# Nanobody edits against the SSB domain of Clostridium acetobutylicum single-stranded DNA-binding protein 3

Target SSB domain: MNKVVLIGRLTKDPELKFTPGTGTAVASFTLAVDRRFKKEGQQEADFIPIVVWGKQAESTANYMSKGKLMGVSGRIQTRSYDAKDGTRRYVTEIVAEEVQFLE

Starting nanobody: EVQLVESGGGVVQPGGSLRLSCAASGFTISDSSMYWYRQAAGIERELIASIFENGHIRYADSVKGRFTISRDNSENTMYLQMNSLRAEDTGLYYCVKLNYEEDDPEGTNTVWGQGTLVTVSS

Predicted structure:
């Protein structure tokens, strides 16, 4: 079972791209999710990378912008790649299955 | 059958202007989000302008203030007005639309035109 539900605000406008092979739409953005308990000297929000595919990617890029509130449900996906400096990089991101535009 | 046909490319000097057209058939352009992409030699395709089905418009920073996307619903045609052209604007320009499969709600395919060449050189 792999399920995530988030509500947060976009840190920047979504980036819309079409993949080189299939041309599938993908929207990428970071969601700032406030922590429940905020303490002095600690980070007050978590910054969660989100990807949205297909028609929802177009809708997200259309309706959402920096600072707007949205809900995301989906799954955690991990991947790795080799960076230019020869190091292996690991990425954890949320692949959206459902989005809700709250503002 | 959805088809997109670009036109209006050509050779222009720096500082010049061109207007590209994307004639659409097989769908109504006011019901769809549509996009302009460009590709310079040796560089990945770049999304430069978007007009969404509700009329909302976004531009890439590289063209903002110089390019204007628009559509004429009576002609079923999308346009890209390109002003203050620079050498780095040289490339193939494509109009793009996504099609979604009804029996696969996560399935998508992209319709591209053939491209129209813009060359900015003195």
């Amino acid at each position: 079972m792999n399920k995530v539900v988030l509500i947060g605000r976009l840190t920047k406008d979504p980036e819309l791209k079409f993949t080189p092979g299939t041309g599938t739409a993908v929207a990428s953005f970071t969601l700032a999710v406030d922590r429940r308990f905020k303490k002095e000297g600690q980070q007050e929000a978590d910054f969660i990378p989100i990807v949205v595919w297909g028609k929802q990617a177009e809708s997200t890029a259309n309706y959402m912008s920096k600072g707007k509130l949205m809900g995301v449900s989906g799954r955690i996906q991990t991947r790795s790649y080799d960076a230019k400096d020869g190091t292996r990089r690991y990425v954890t991101e949320i692949v959206a299955e459902e989005v809700q535009f709250l503002e | 059958e959805v088809q997109l046909v670009e036109s209006g490319g050509g050779v222009v000097q720096p500082g010049g202007s061109l207007r590209l057209s994307c004639a659409a058939s097989g769908f109504t352009i006011s019901d769809s989000s549509m996009y302009w992409y460009r590709q310079a030699a040796g560089i990945e395709r770049e999304l430069i302008a978007s007009i969404f089905e509700n009329g909302h418009i976004r531009y890439a920073d590289s063209v903002k203030g110089r390019f204007t996307i628009s559509r004429d619903n009576s002609e079923n045609t999308m346009y890209l007005q390109m002003n203050s052209l620079r050498a780095e604007d040289t490339g193939l320009y494509y109009c793009v639309k996504l099609n979604y499969e009804e029996d696969d709600p996560e399935g998508t395919n992209t319709v591209w035109g053939q491209g129209t060449l813009v060359t900015v050189s003195s």

The target site comprises strand residues L16 to F18, a loop and strand spanning T22 to A25, and the largely helical stretch from W53 to M64. Both chains are numbered sequentially, without an antibody scheme. All structures and effects on binding described here are computed predictions, not laboratory measurements. Each round modifies the working design, the best so far, beginning with the starting nanobody.

## Round 1: S30R/T108S

Binder S30 in CDR1 makes no consistent contact, while T108 in CDR3 rests against target G54. Predicted affinity is essentially unchanged, and neither edit is kept. S108 hydrogen-bonds to target T24 and the A25 backbone, perhaps only offsetting the lost packing.

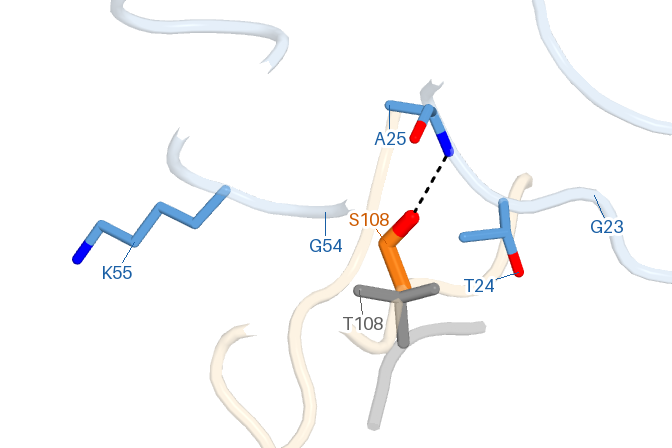
T108S near target T24, A25 and G54, with the old side chain gray, the new one orange and target residues blue. These views use one predicted model apiece and draw its polar contacts as dashes; the description keeps to bonds found in a majority of the models.

## Round 2: S33V/F52H/R58F/T108M

In CDR2, F52 lies against target A61 and N62, while R58 pairs with target D13 and hydrogen-bonds to the A61 and M64 backbones. Binder S33 grazes target E58, and T108 meets target G54. The modelled interaction gets far weaker, and the set is discarded. No reliable pose emerges, so the cause cannot be localized.

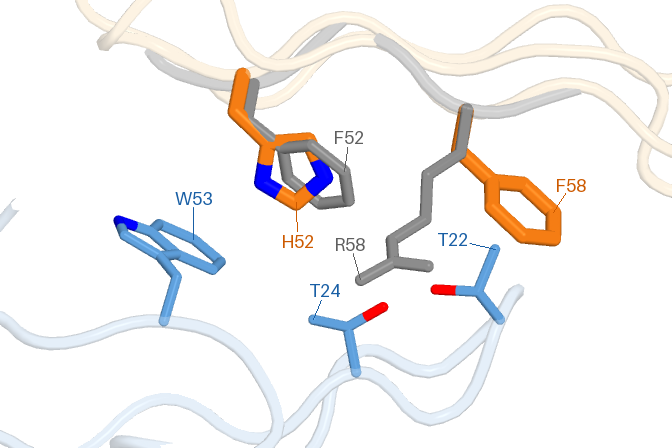
R58F and F52H with target T22, T24 and W53, the old binder superposed on the new pose.

## Round 3: F52Y/N54M

Both CDR2 residues face the target helix, F52 covering target A61 and N62, and N54 hydrogen-bonding to the latter. The pair is predicted to impair binding severely and is dropped. Placement becomes uncertain. The added hydroxyl may crowd the helix, or the loss of asparagine's amide may matter.

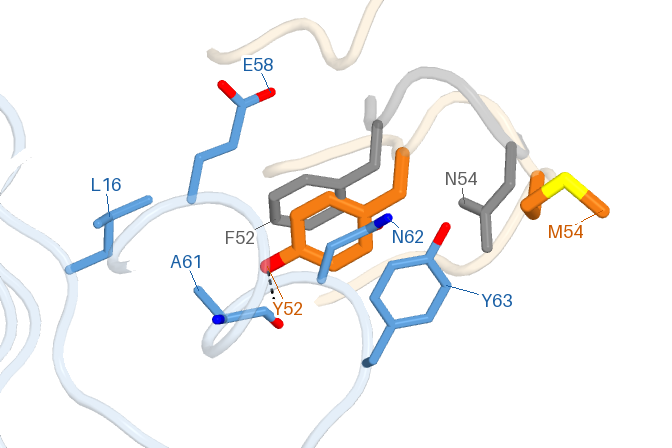
F52Y and N54M with target A61, N62 and Y63.

## Round 4: S30R/R58K/T108S

The round 1 edits return alongside a change at binder R58, the salt-bridge partner of target D13. Predicted affinity holds level, and the working design stays. K58 keeps the bonds to the target A61 and M64 backbones but loses the bridge, which therefore appears dispensable.

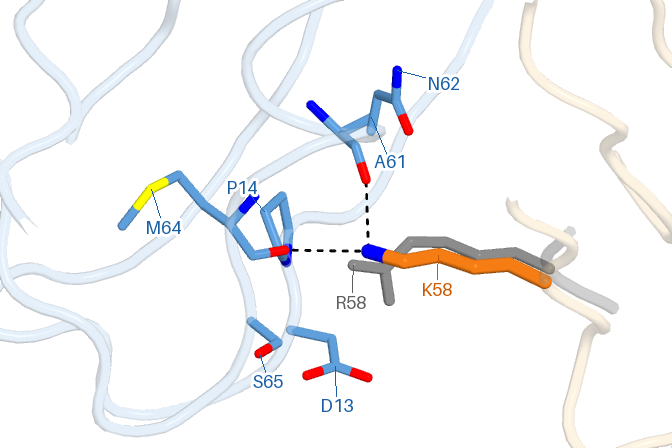
R58K near target D13, A61 and M64.

## Round 5: H56N/N99I/T110A

H56 in CDR2 packs against and hydrogen-bonds to target N62. In CDR3, T110 touches target G23, and N99 has no stable partner. Predicted affinity is lower, so the edits are rejected. N56 preserves the hydrogen bonds and A110 gains a backbone bond with target T22, but binder Y100 leaves target G54 and the bridge to target D13 disappears. Isoleucine might disturb the neighbouring Y100.

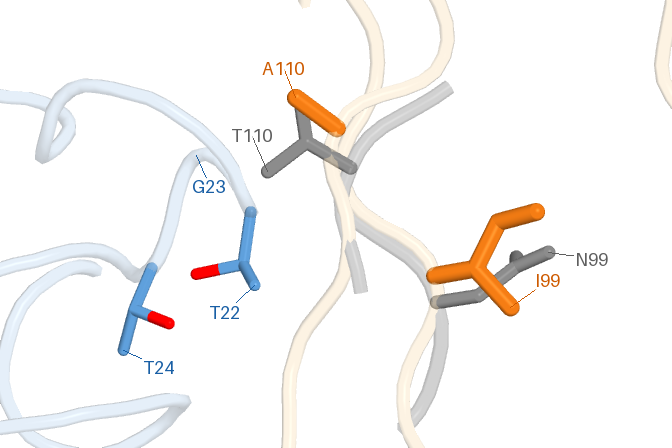
T110A and N99I with target T22, G23 and T24.

## Round 6: F52Q/R58W/V96Y/L98N

Binder F52 and R58 engage the target around A61. In CDR3, V96 and L98 both meet target F18, with L98 also reaching target A25 and E58. The modelled interaction weakens sharply, and nothing is retained. The complex lacks a dependable pose, possibly because added bulk and polarity spoil the nonpolar cluster around target F18.

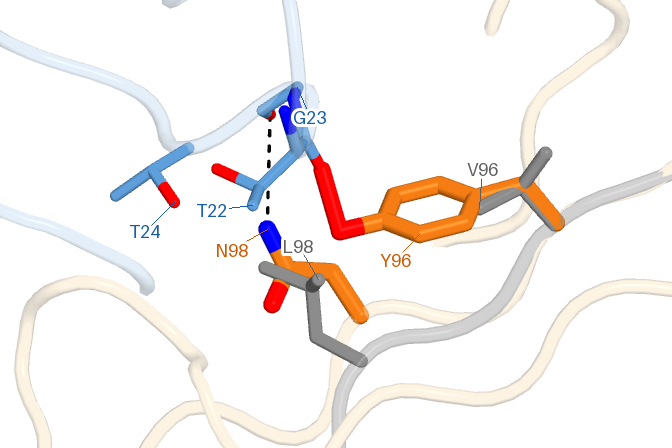
L98N and V96Y with target T22, G23 and T24, the old binder superposed on the new pose.

## Round 7: F52S/N54Q/H56Y/V96R

Binder F52, N54 and H56 converge on target N62, while V96 sits against target F18. Predicted affinity is far lower, and the set is abandoned. No binding mode is well defined. Rebuilding the surroundings of N62 and putting a charge beside F18 are both plausible causes.

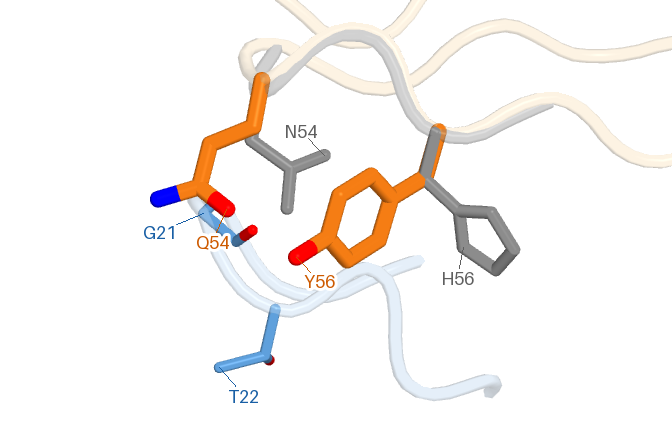
N54Q and H56Y with target G21 and T22, the old binder superposed on the new pose.

## Round 8: H56N/E101D/T110A

Binder H56 contacts target N62, T110 contacts target G23, and E101 in CDR3 has no lasting partner. Predicted binding is about the same, leaving the working design in place. N56 and A110 behave as in round 5, which suggests that N99I causes the decline there, although compensation by E101D cannot be excluded.

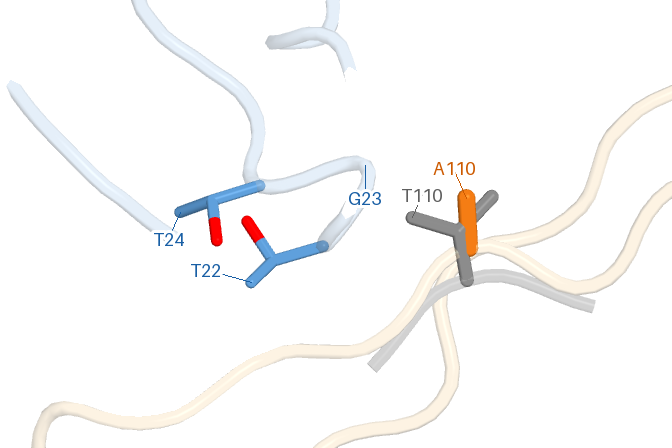
T110A near target T22, G23 and T24.

## Round 9: F52T/H56L/R58K/Y100E

Binder Y100 lies across target G54, K55 and E58 and hydrogen-bonds to E58, while the three CDR2 residues gather around target A61 and N62. The edits are predicted to impair binding greatly and are dropped. The pose is unresolved. Glutamate may repel target E58, and CDR2 also loses two rings.

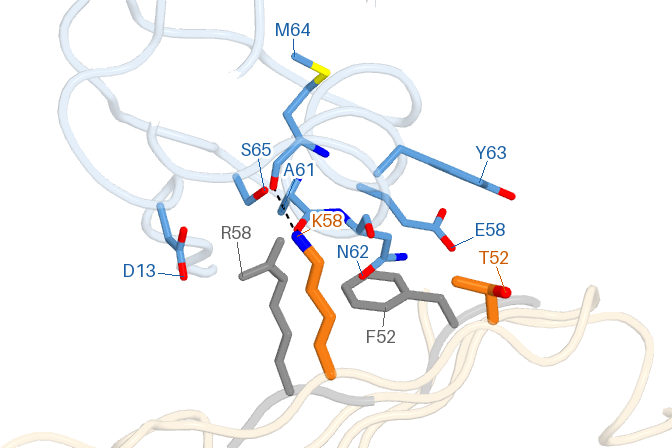
R58K and F52T with target D13, A61, N62 and M64.

## Round 10: Y35F/F52Q/V96M/Y100D

Y35 in CDR1 covers target L16 and F18 and, like Y100, hydrogen-bonds to target E58. Binder F52 meets the helix, and V96 meets target F18. The modelled interaction gets much weaker, with no trustworthy placement, and the edits are discarded. Removing both hydroxyl partners of E58 could contribute.

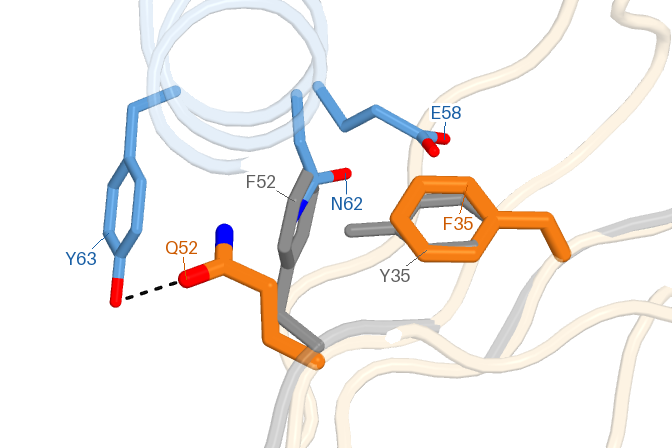
F52Q and Y35F with target E58, N62 and Y63, the old binder superposed on the new pose.

## Round 11: E102S/T108S/T110A

Within CDR3, E102 makes no persistent contact, while T108 and T110 touch target G54 and G23, respectively. Predicted affinity is slightly higher, and this becomes the working design. S108 bonds to the target A25 backbone, A110 pairs backbones with target T22, and framework W112 meets target F18. Smaller side chains may help CDR3 settle here, although these contacts also appear in earlier rounds without benefit.

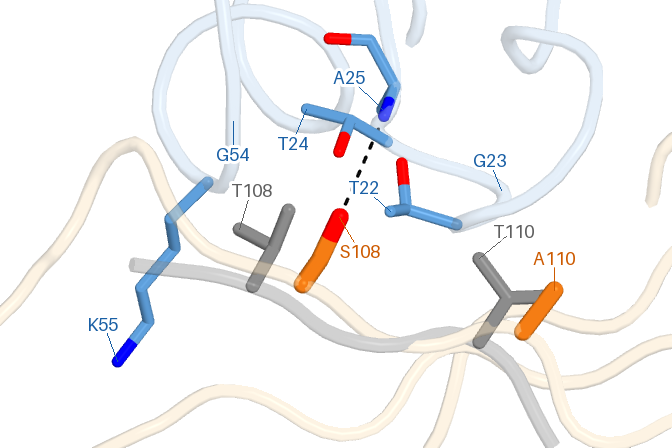
T108S and T110A near target T22 to A25 and G54.

## Round 12: H56N/P105L/E106R/G107N

Binder H56 hydrogen-bonds to target N62. In CDR3, P105 brushes target G54 and K55, E106 skims target T24, W53, G54 and A96, and G107 has no regular contact. The set is predicted to improve binding and is carried forward.

N56 keeps the bonds to target N62. L105 forms a backbone-to-backbone bond with target K55, and Y100 gains bonds to the target G54 and K55 backbones. Binder S108 switches from target A25 to G23, and W112 leaves target F18. Replacing proline frees a backbone NH and may let the loop fit better, but no edit is isolated.

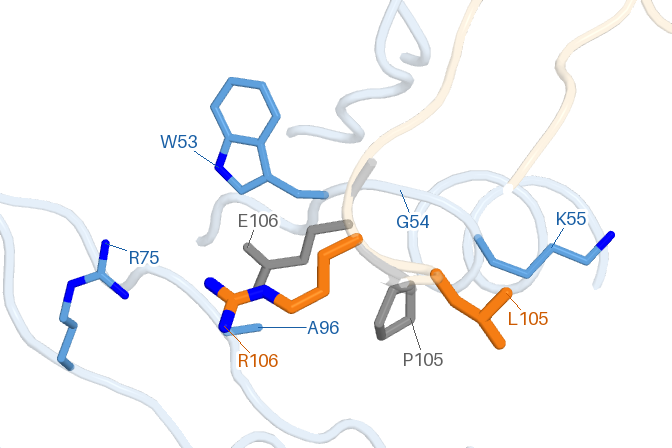
E106R and P105L near target W53, G54, K55 and A96.

## Round 13: E53D/R58K/N107T/N109R

E53 in CDR2 forms a salt bridge with target K55, and R58 bonds to the target A61 and M64 backbones. Binder N107 and N109 graze target T24 and T22, respectively. The modelled interaction scarcely changes, and the edits are not kept. D53 retains the bridge and K58 adds a bond to the target N62 backbone. Losses elsewhere, including the bond from Y100 to target G54, may cancel the gains.

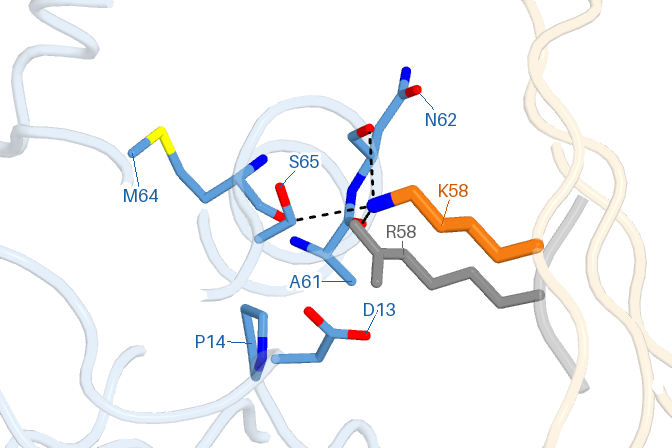
R58K near target A61, N62 and M64.

## Round 14: Y100N/S108H

Binder Y100 now packs against and hydrogen-bonds to target G54, K55 and E58, while S108 bonds to target G23 and T24. Predicted affinity is far lower, and the pair is rejected. No convincing pose remains. Asparagine may be too short to replace tyrosine, or histidine too bulky beside the target strand.

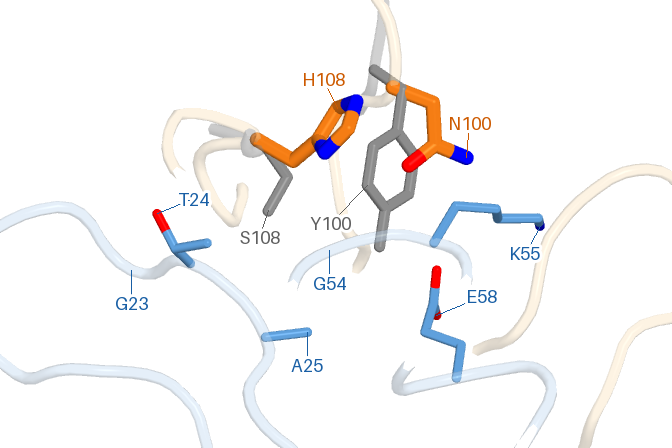
Y100N and S108H with target G23, T24, G54, K55 and E58.

## Round 15: S30R/E53D/R58K/N109R

Binder S30 lacks a stable contact, E53 pairs with target K55, R58 bonds to target A61 and M64, and N109 brushes target T22. The modelled interaction gets slightly stronger, and all four edits are adopted. D53 and K58 behave as in round 13, without that round's losses elsewhere, and S108 and W112 regain target A25 and F18. R30 finds no steady partner, and the difference from round 13 could reflect either adding it or keeping N107.

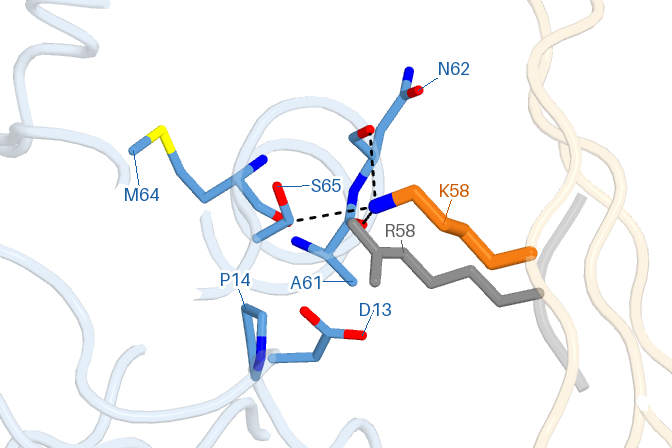
R58K with target D13, A61, N62 and M64.

## Round 16: S32N/S102P

Neither S32 in CDR1 nor S102 in CDR3 consistently touches the target. The pair is predicted to improve binding and is kept. The new residues also lack stable contacts, and D53 loses its bridge to target K55, so the contacts do not explain the gain. Proline might stiffen CDR3 in a useful shape.

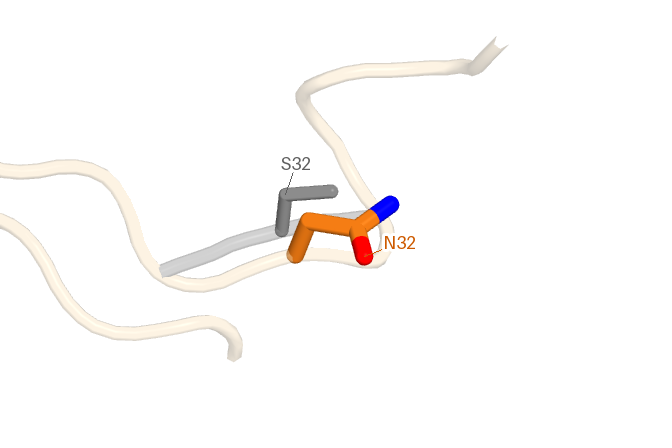
S32N, with no target residue close enough to be drawn.

## The resulting design

The round 16 design is the overall best: EVQLVESGGGVVQPGGSLRLSCAASGFTIRDNSMYWYRQAAGIERELIASIFDNGNIKYADSVKGRFTISRDNSENTMYLQMNSLRAEDTGLYYCVKLNYEPDDLRNSRAVWGQGTLVTVSS

It carries S30R/S32N/E53D/H56N/R58K/E102P/P105L/E106R/G107N/T108S/N109R/T110A. Its predicted affinity is far higher than the starting nanobody's, with moderate confidence in the modelled interface.

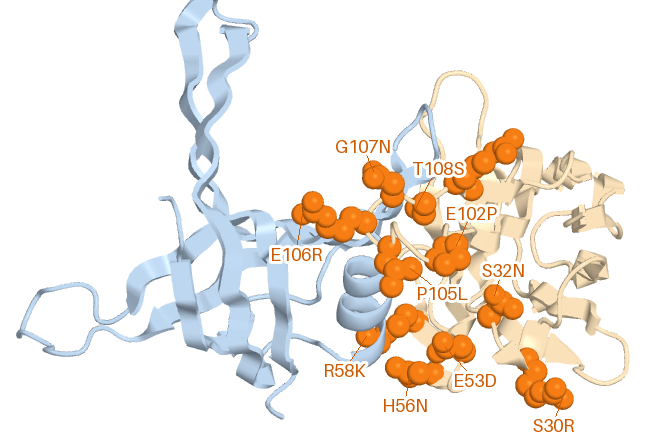
The final complex, with the target pale blue, the binder pale orange and side chains that differ from the start as orange spheres.

## What the predictions favor

The predictions favor preserving the starting core. Binder Y35, Y37, L47, V96 and L98 supply aromatic and aliphatic packing around target L16 and F18, and tyrosines 35 and 100 offer hydrogen bonds to target E58. In CDR2, phenylalanine at 52 covers the helix, polar residues at 54 and 56 bond to target N62, and either lysine or arginine at 58 reaches the target backbone.

Predicted gains come mostly with combined edits around this core. They include small side chains at binder 108 and 110 beside target T22 to A25, leucine instead of proline at 105, and changes outside the interface at 32 and 102.

The edits to avoid are those replacing binder F52 or Y100, or putting bulky or polar groups against target F18. Every such variant is predicted to bind far more weakly, although each carries several edits, so individual blame remains an inference.